Designing a minibinder for the Bradyrhizobium head-closure protein

The target is the head-closure protein of Bradyrhizobium, possibly just one domain of it.

Target sequence: MAINLDVLLQSPIFDFWAVDCTFVPLKSQPSASSYPGRGILNTYSTDVTALDGSLYSDQRTILDIRESEFAVLPMQNDHVIIPVDCNNVPKGEYQIVDAVSDGGGQTMLTIRKYETVI

Starting binder sequence: SHELFKYLVKAFEKALEEAGVPNGEEILERFVEKLEEIMEEVEEKGLSKREINRKFRKAARELAEEIEEENQ

Modelled complex:
Amino acid sequence: MAINLDVLLQSPIFDFWAVDCTFVPLKSQPSASSYPGRGILNTYSTDVTALDGSLYSDQRTILDIRESEFAVLPMQNDHVIIPVDCNNVPKGEYQIVDAVSDGGGQTMLTIRKYETVI
Amino acid sequence: SHELFKYLVKAFEKALEEAGVPNGEEILERFVEKLEEIMEEVEEKGLSKREINRKFRKAARELAEEIEEENQ
């Protein structure tokens, strides 16, 4: 078996920061049960200038995943359950609002806290 | 940052050994040099986790390509 050195060399940094989570494949696999996975959680803020000239901070939550760890990639409108608070990311259920591949084996999932109306 | 560096060196060494990669000690040395350069940039610029991950992935890919070319 040929060793994929590229993949092998990338594993330790991912393992260092990845957090366990549960994927709920509502869109990607509508008939499937939720399943365990992991990814690197990041929170970013960006200053935004409102029309009145004031500044406010816009928060974004991103979950980076390794594509090789998934049989079917999570996609927009799938959900992700974060089982414990992770720094500035509260535990709970999140909706994937965007999924963008980097072309190098990882996908950036933009996630937003799922608000339960009922 | 020193904790991340120490972890990565040990984890990388273990991964190479477990996979039975030929010349693992040389590969480790070469990768450590790349990691040191990245860690200096992290301390200088205060890079985010995502930026750090991207740089390490790029360094890993570059080293893998170098080794593949050398084995031609």
């Amino acid at each position: 078996m040929a060793i994929n050195l590229d993949v092998l060399l990338q594993s330790p940094i991912f393992d260092f920061w990845a957090v366990d989570c549960t994927f709920v494949p509502l869109k990607s696999q509508p008939s499937a049960s939720s399943y365990p996975g992991r990814g690197i959680l990041n929170t970013y803020s960006t200053d935004v200038t409102a029309l009145d000239g004031s500044l406010y901070s816009d928060q974004r939550t991103i979950l980076d995943i390794r594509e090789s760890e998934f049989a079917v990639l999570p996609m927009q409108n799938d959900h992700v359950i974060i089982p414990v608070d992770c720094n500035n990311v509260p535990k709970g259920e999140y909706q994937i609002v965007d999924a963008v591949s980097d072309g190098g084996g990882q996908t950036m999932l933009t996630i937003r806290k799922y608000e339960t109306v009922i | 940052s020193h904790e991340l560096f120490k972890y990565l060196v040990k984890a990388f060494e273990k991964a190479l050994e477990e996979a039975g990669v030929p010349n693992g000690e040389e590969i480790l040395e070469r990768f450590v040099e790349k990691l040191e350069e990245i860690m200096e940039e992290v301390e200088e610029k205060g890079l985010s986790k995502r930026e750090i991950n991207r740089k390490f992935r790029k360094a890993a890919r570059e080293l893998a390509e170098e080794i593949e070319e050398e084995n031609q």

Nothing here is measured: all structures and binding effects are computed predictions.

Round 1. With serine 48 to asparagine and alanine 64 to serine, how does the binder compare with the baseline, the best design so far? Prediction: It binds more tightly. Binder loop residue Ser48 has no steady contact, while Asn48 grazes target Tyr44. In helix 3, Ala64 rests against target Leu5 and Asp6, whereas Ser64 hydrogen-bonds to the backbone of target Ile3 and Leu5. A small hydroxyl plausibly suits this exposed backbone, though the credit cannot be divided. Both edits enter the baseline.

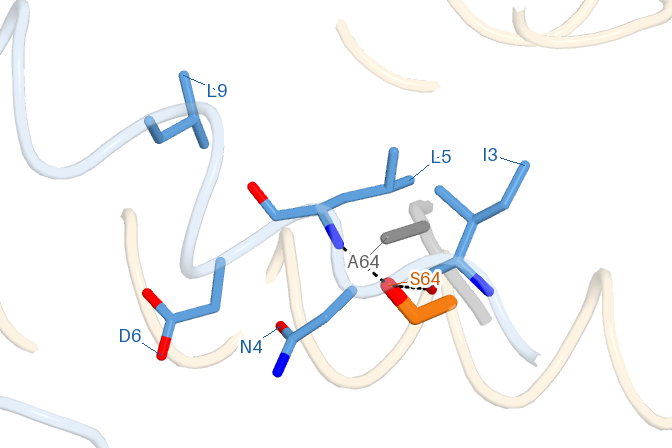
Alanine 64 to serine near target Ile3, Leu5 and Asp6, with the old side chain gray, the new one orange and target residues blue. These views use one predicted model apiece and draw its polar contacts as dashes; the discussion ignores those that don't recur across predictions.

Round 2. Do lysine 49 to arginine and serine 64 to isoleucine weaken binding? Prediction: Yes, they do. Binder Lys49 lies against target Trp17 and hydrogen-bonds to target Asn87, while Ser64 bonds to the target backbone. The variant cannot be placed reliably, so its contacts are unknown. Isoleucine lacks the hydroxyl and arginine has a bulkier tip; either might matter. Neither is kept.

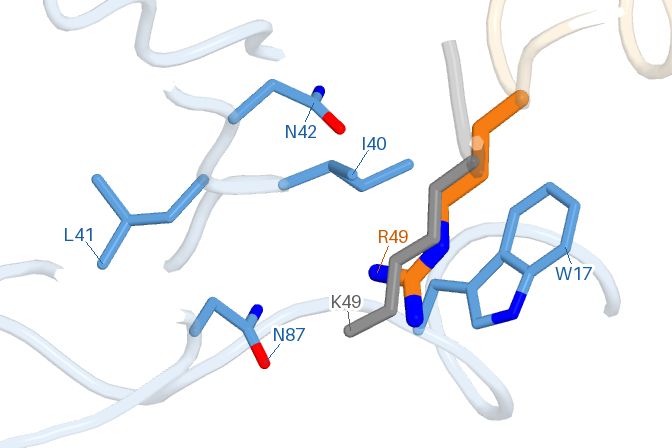
Lysine 49 to arginine beside target Trp17, Asn42 and Asn87.

Round 3. Does the binder gain or lose affinity with phenylalanine 31 to tryptophan and leucine 63 to glutamine? Prediction: It loses affinity. Phe31, in binder helix 2, meets target Leu9, and Leu63, in helix 3, meets target Leu5. No dependable complex emerges for the variant. A larger ring may crowd these leucines, and a polar amide may suit them poorly. The baseline stands.

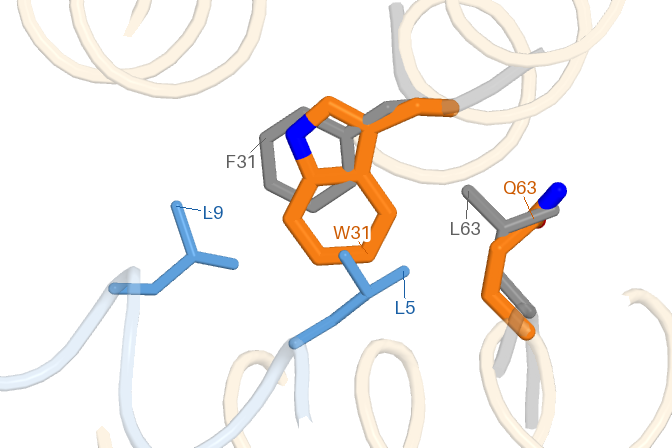
Phenylalanine 31 to tryptophan and leucine 63 to glutamine, with target Leu5 and Leu9.

Round 4. After asparagine 53 to methionine, arginine 57 to glutamate and arginine 61 to alanine, does the binder hold on as well as before? Prediction: No, it holds on less well. Met53 keeps Asn53's contact with target Ile13 and adds target Ile40. Glu57 touches target Gln10 and hydrogen-bonds to Gln106, but forfeits Arg57's salt bridges to target Asp6 and Asp102. Ala61 also gives up a salt bridge to Asp6. Taking positive charge away from these aspartates probably outweighs the added nonpolar contact. The edits are dropped.

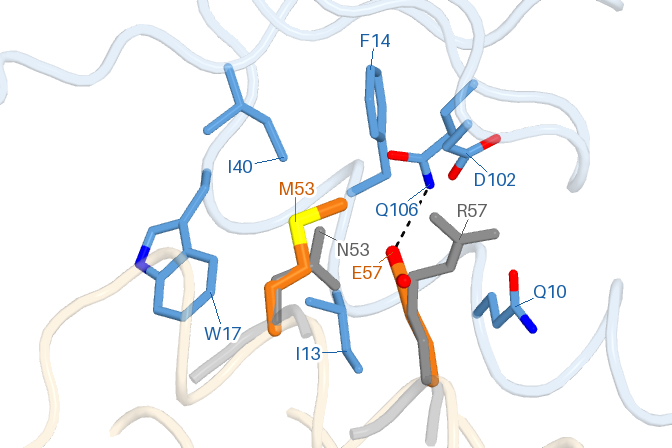
Arginine 57 to glutamate and asparagine 53 to methionine among target Gln10, Ile13, Ile40, Asp102 and Gln106.

Round 5. Where do arginine 57 to isoleucine and serine 64 to tryptophan land the design relative to the baseline? Prediction: Below it. The variant's position on the target is too uncertain to read contacts from. Still, isoleucine cannot form Arg57's salt bridges, and tryptophan puts a large ring where Ser64 approaches the target backbone. Either could be responsible, and both are discarded.

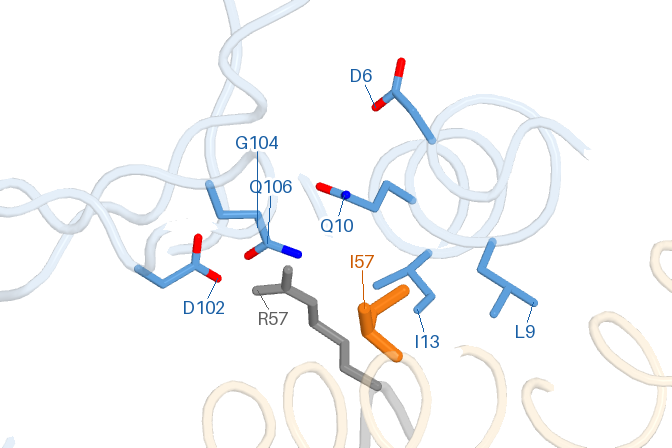
Arginine 57 to isoleucine near target Asp6, Asp102, Gly104 and Gln106.

Round 6. Do phenylalanine 12 to glutamate and valine 21 to isoleucine affect binding? Prediction: They don't appear to. In binder helix 1, Phe12 touches target Leu5 and Leu9, while Glu12 touches Leu9 and Pro12. In the binder's loop, Ile21 keeps Val21's contact with target Ile3 and adds Leu8. Binder Arg57 loses its links to target Asp6 and Gly104, so gains and losses may cancel. The baseline is unchanged.

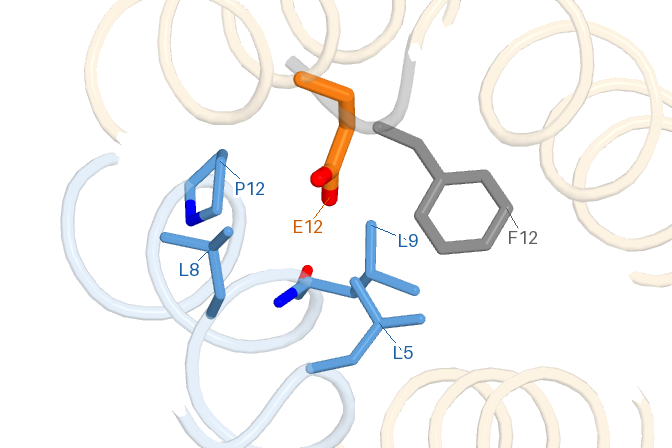
Phenylalanine 12 to glutamate beside target Leu5, Leu9 and Pro12.

Round 7. How does a variant with glutamate 3 to aspartate, phenylalanine 12 to isoleucine and isoleucine 52 to threonine compare with the baseline? Prediction: It binds much more tightly. Asp3 settles against target Phe16, which Glu3 only skims. Ile12 merely brushes target Leu9, giving up Phe12's fuller contact with the leucines, and Thr52 meets target Trp17 as Ile52 does. Binder Tyr7 gains target Asp15, and binder Leu8 gains target Leu9 and Pro12. Smaller side chains may let helix 1 seat better, but the contacts do not fully explain so large a gain. All three edits are carried forward.

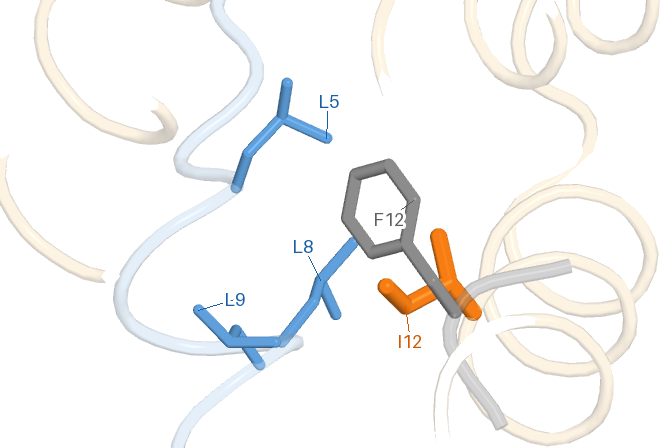
Phenylalanine 12 to isoleucine beside target Leu5, Leu8 and Leu9.

Round 8. Do tyrosine 7 to histidine, glutamate 33 to arginine and arginine 57 to leucine weaken binding? Prediction: Yes, greatly. Binder Tyr7 spans target Pro12, Asp15 and Phe16, but His7 retains only Phe16. Position 33, in helix 2, has no lasting contact either way. Leu57 lies against target Asp6, Gln10 and Ile13, without Arg57's salt bridges or its hydrogen bonds to target Gln106 and the Gly104 backbone. Binder Arg54 picks up target Asp102, apparently without making up the loss. Nothing is kept.

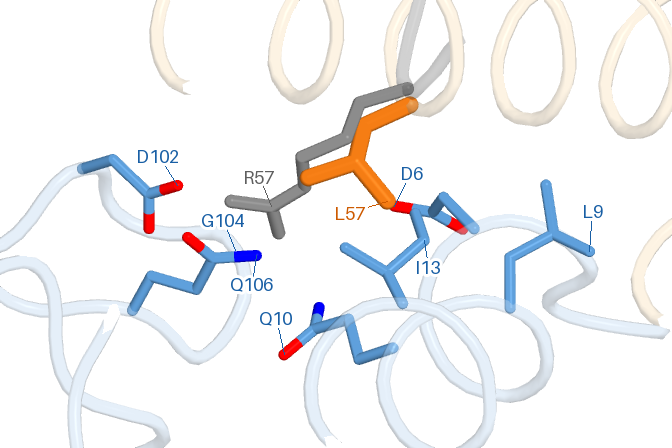
Arginine 57 to leucine among target Asp6, Gln10, Ile13 and Asp102.

Round 9. Is affinity gained or lost with alanine 19 to glutamate and arginine 57 to leucine? Prediction: It is lost, by a wide margin. Ala19, in binder helix 1, makes no steady contact, and Glu19 only grazes target Met1. Leu57 reaches target Leu9 and Ile13 but again cannot pair with the aspartates. Two large losses now share this leucine, suggesting that nonpolar contact is a poor substitute for arginine's polar network. The baseline stays.

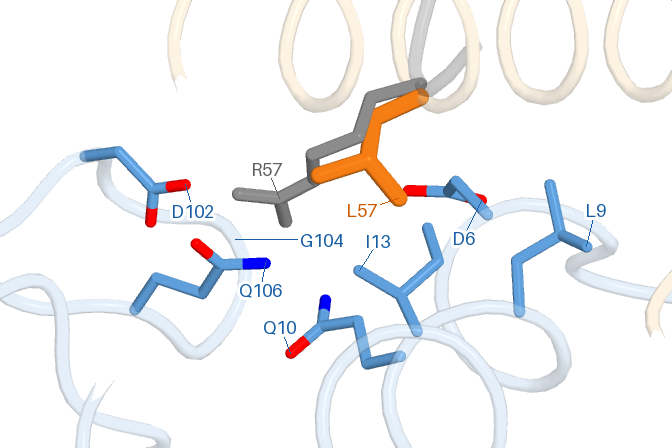
Arginine 57 to leucine with target Asp6, Leu9, Ile13 and Asp102.

Round 10. With aspartate 3 to glutamate, alanine 19 to glutamate and alanine 60 to glycine, is the target held as well as before? Prediction: No, less well. Glu3 preserves the contact with target Phe16, and Glu19 now meets target Ile3. Ala60 fits against target Leu5 and Asp6, which Gly60 hardly reaches. Glycine removes a methyl group and tends to loosen helices, making it a plausible, though unproven, cause. These edits are set aside.

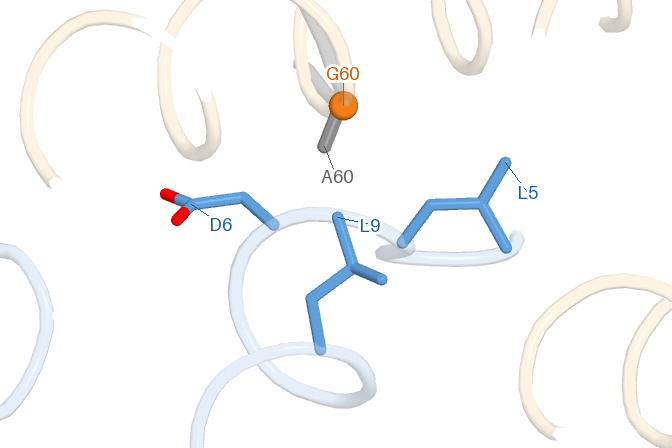
Alanine 60 to glycine opposite target Leu5, Asp6 and Leu9.

Round 11. Where does the design land with leucine 16 to valine, proline 22 to arginine and phenylalanine 31 to threonine? Prediction: Far below the baseline. Binder position 16 trades faint contact with target Leu5 and Leu8 for faint contact with Ile3, and loop position 22 loses its light touch on target Met1. Phe31 covers target Leu5 and Leu9, whereas Thr31 scarcely reaches Leu5. Binder Ile27 and Phe56 also lose contact with those leucines, so a thinned hydrophobic patch is a likely explanation. No edit is retained.

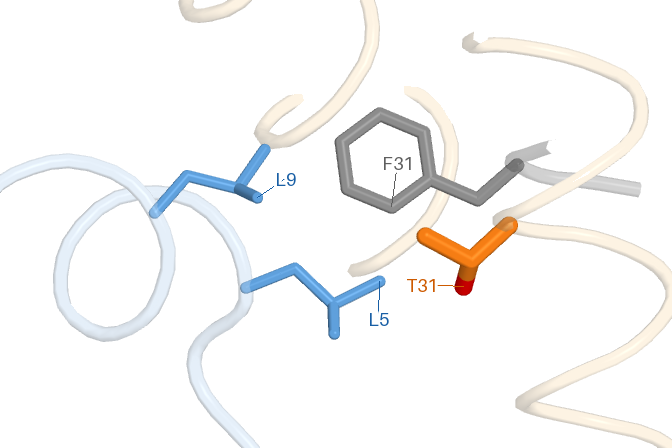
Phenylalanine 31 to threonine facing target Leu5 and Leu9.

Round 12. Is binding affected by tyrosine 7 to tryptophan, lysine 49 to arginine and alanine 60 to histidine? Prediction: It seems so; binding weakens sharply. No trustworthy arrangement is found for this variant. Each edit enlarges a binder residue already touching the target: Tyr7 at Pro12 and Phe16, Lys49 at Trp17 and Ile40, and Ala60 at Leu5 and Asp6. Crowding is a reasonable guess, and the baseline remains.

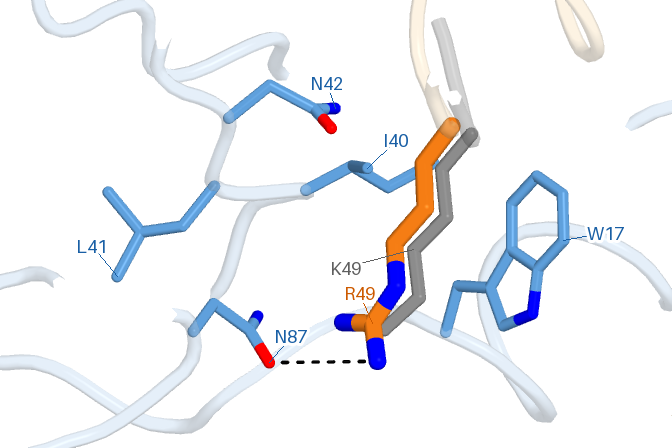
Lysine 49 to arginine near target Trp17, Ile40, Asn42 and Asn87.

Round 13. How does the binder compare with the baseline after asparagine 48 to serine and arginine 57 to lysine? Prediction: It binds more weakly. Ser48 skims target Asn42 and Tyr44 just as Asn48 does. Lys57 keeps the salt bridge to target Asp102 and the hydrogen bond to Gln106, but loses target Asp6 and the Gly104 backbone. Charge alone may not suffice, since arginine's broad guanidinium group can engage more partners than lysine's amine. Neither edit is adopted.

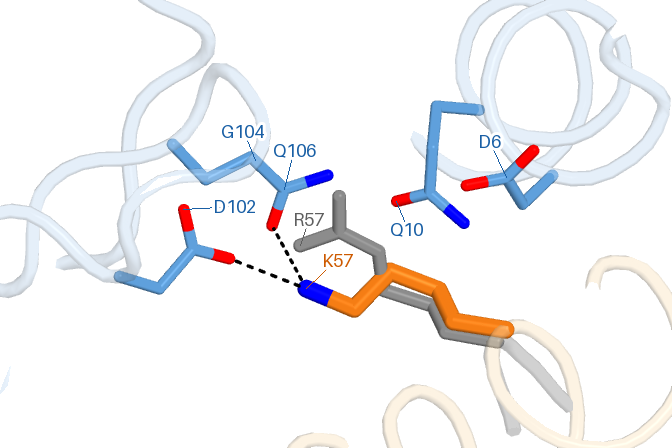
Arginine 57 to lysine among target Asp6, Asp102, Gly104 and Gln106.

Round 14. Do aspartate 3 to threonine, leucine 4 to asparagine and isoleucine 27 to leucine weaken binding? Prediction: Yes, severely. Thr3 loses Asp3's contact with target Phe16. Leu4 lies across target Phe16 and Trp17, while polar Asn4 keeps only Phe16. Binder Tyr7 also comes away from target Pro12, Asp15 and Phe16. Leu27 adds target Leu9 to Ile27's contact with Leu5, but this apparently cannot offset the disruption at the start of helix 1. The edits are left behind.

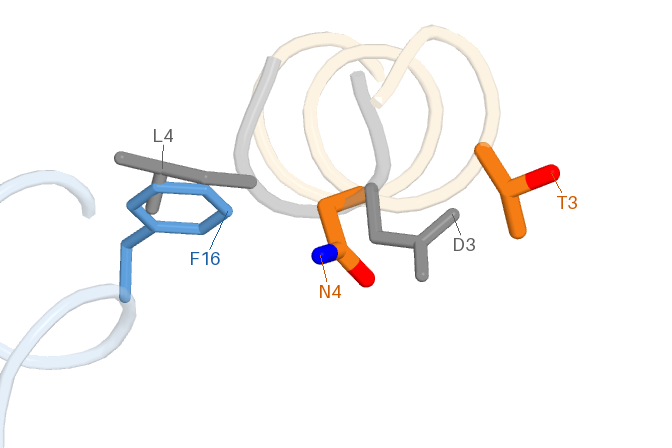
Leucine 4 to asparagine and aspartate 3 to threonine near target Phe16, with the old binder laid onto the new pose.

Round 15. Do aspartate 3 to glutamate and alanine 15 to isoleucine bring a gain or a loss of affinity? Prediction: Neither; affinity is about the same. Glu3 still meets target Phe16, and Ile15, in binder helix 1, meets target Leu8 as Ala15 does. Some nearby contacts slip, including binder Val21 with target Ile3. This result hints that Glu3 is not the main problem in round 10. The baseline is kept.

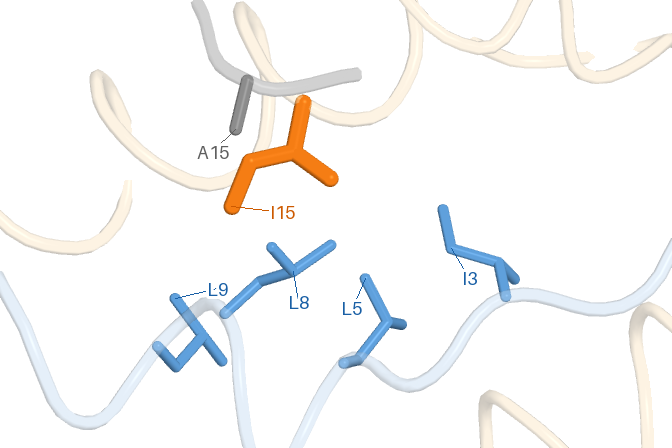
Alanine 15 to isoleucine near target Ile3, Leu5, Leu8 and Leu9.

Round 16. With alanine 15 to isoleucine and glutamate 36 to arginine, does the binder still hold on as well? Prediction: Yes, about as well. Ile15 now reaches target Leu9 as well as Leu8, but binder Val21 again loses target Ile3. Position 36, in helix 2, has no steady target contact with either charge, which may be why the reversal is tolerated. Neither edit is taken up.

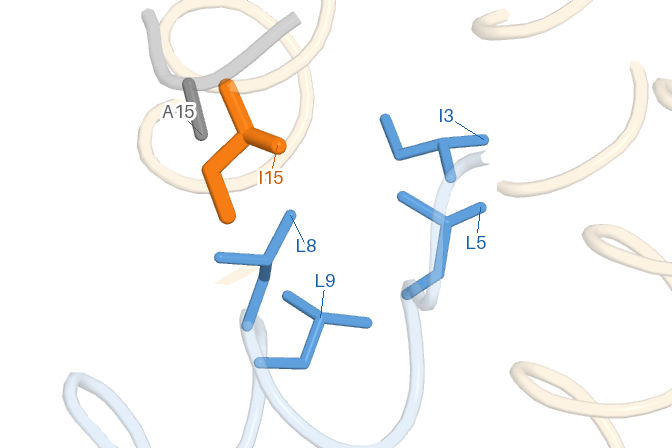
Alanine 15 to isoleucine alongside target Leu8 and Leu9.

Round 17. Where do tyrosine 7 to histidine and alanine 15 to isoleucine place the design? Prediction: On par with the baseline. His7 keeps Tyr7's contacts with target Pro12 and Phe16 but loses Asp15, and Ile15 stays on target Leu8. A smaller ring seems adequate here, which points further toward Leu57 as the trouble in round 8. The baseline carries on unedited.

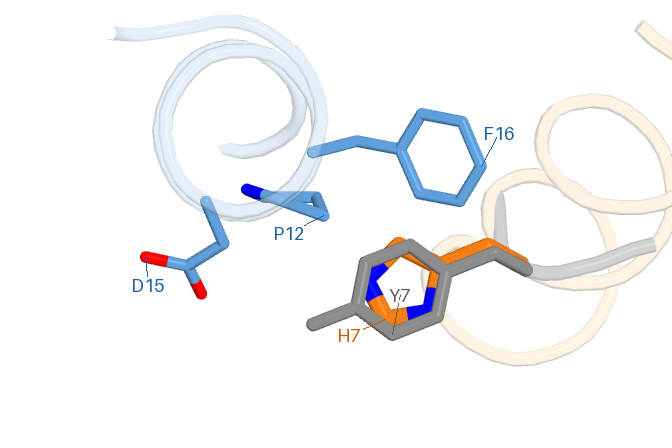
Tyrosine 7 to histidine against target Pro12, Asp15 and Phe16.

Round 18. Do aspartate 3 to arginine, arginine 57 to tyrosine and leucine 63 to phenylalanine affect binding? Prediction: They seem to; binding weakens greatly. Arg3 only brushes target Phe16, and Phe63 keeps Leu63's contact with target Leu5. Tyr57 lies along target Leu9, Gln10 and Ile13 and still hydrogen-bonds to Gln106, but the salt bridges to target Asp6 and Asp102 vanish. Losing them probably contributes, and none of the edits is kept.

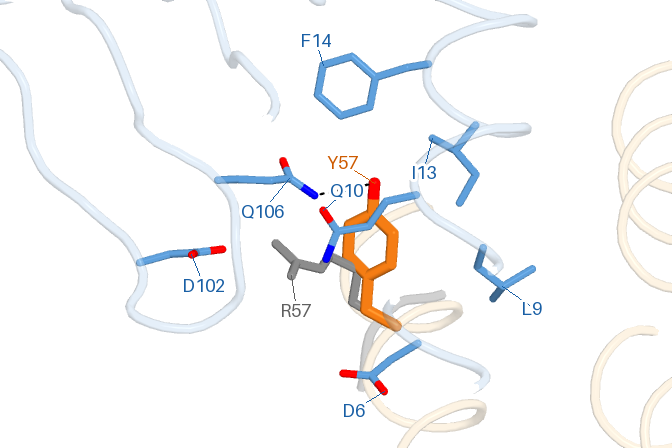
Arginine 57 to tyrosine among target Asp6, Gln10, Ile13, Asp102 and Gln106.

The best design overall comes from round 7. It differs from the start by Asp3, Ile12, Asn48, Thr52 and Ser64, and is predicted to bind far better, with a confidently modelled interface.

Final binder sequence: SHDLFKYLVKAIEKALEEAGVPNGEEILERFVEKLEEIMEEVEEKGLNKRETNRKFRKAARELSEEIEEENQ

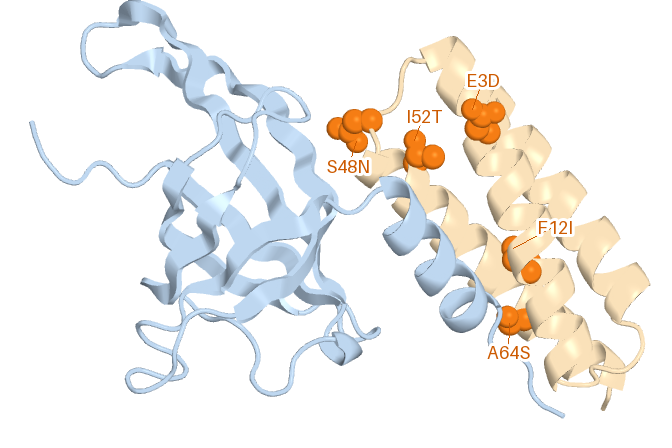
The whole final complex, with the target pale blue, the binder pale orange and side chains that differ from the start as orange spheres.

What does this target want from a binder? The predictions favor close hydrophobic cover for its N-terminal helical face. Binder Ile27, Phe31, Phe56, Ala60 and Leu63 cover target Leu5 and Leu9, while binder Leu4, Tyr7, Leu8 and Ala11 cover target Pro12, Ile13, Phe16 and Trp17. Binder position 7 appears to accept histidine, position 15 isoleucine, and position 3 either acidic residue.

Beside that face, the predictions favor positive charge and hydrogen bonding from helix 3. Binder Arg57 bridges target Asp6 and Asp102, and every variant replacing it fares worse, although none changes it alone. Binder Arg61 pairs with target Asp6, Arg50 pairs with target Asp64, and Lys49 hydrogen-bonds to target Asn42 and Asn87. A small serine at binder position 64 reaches the target backbone.

Since the edits come in groups, the cautions are inferences. The predictions argue against replacing binder Arg57 or Lys49, putting polar side chains at positions 4, 31 or 63, adding bulk at 31, 60 or 64, and using glycine at 60.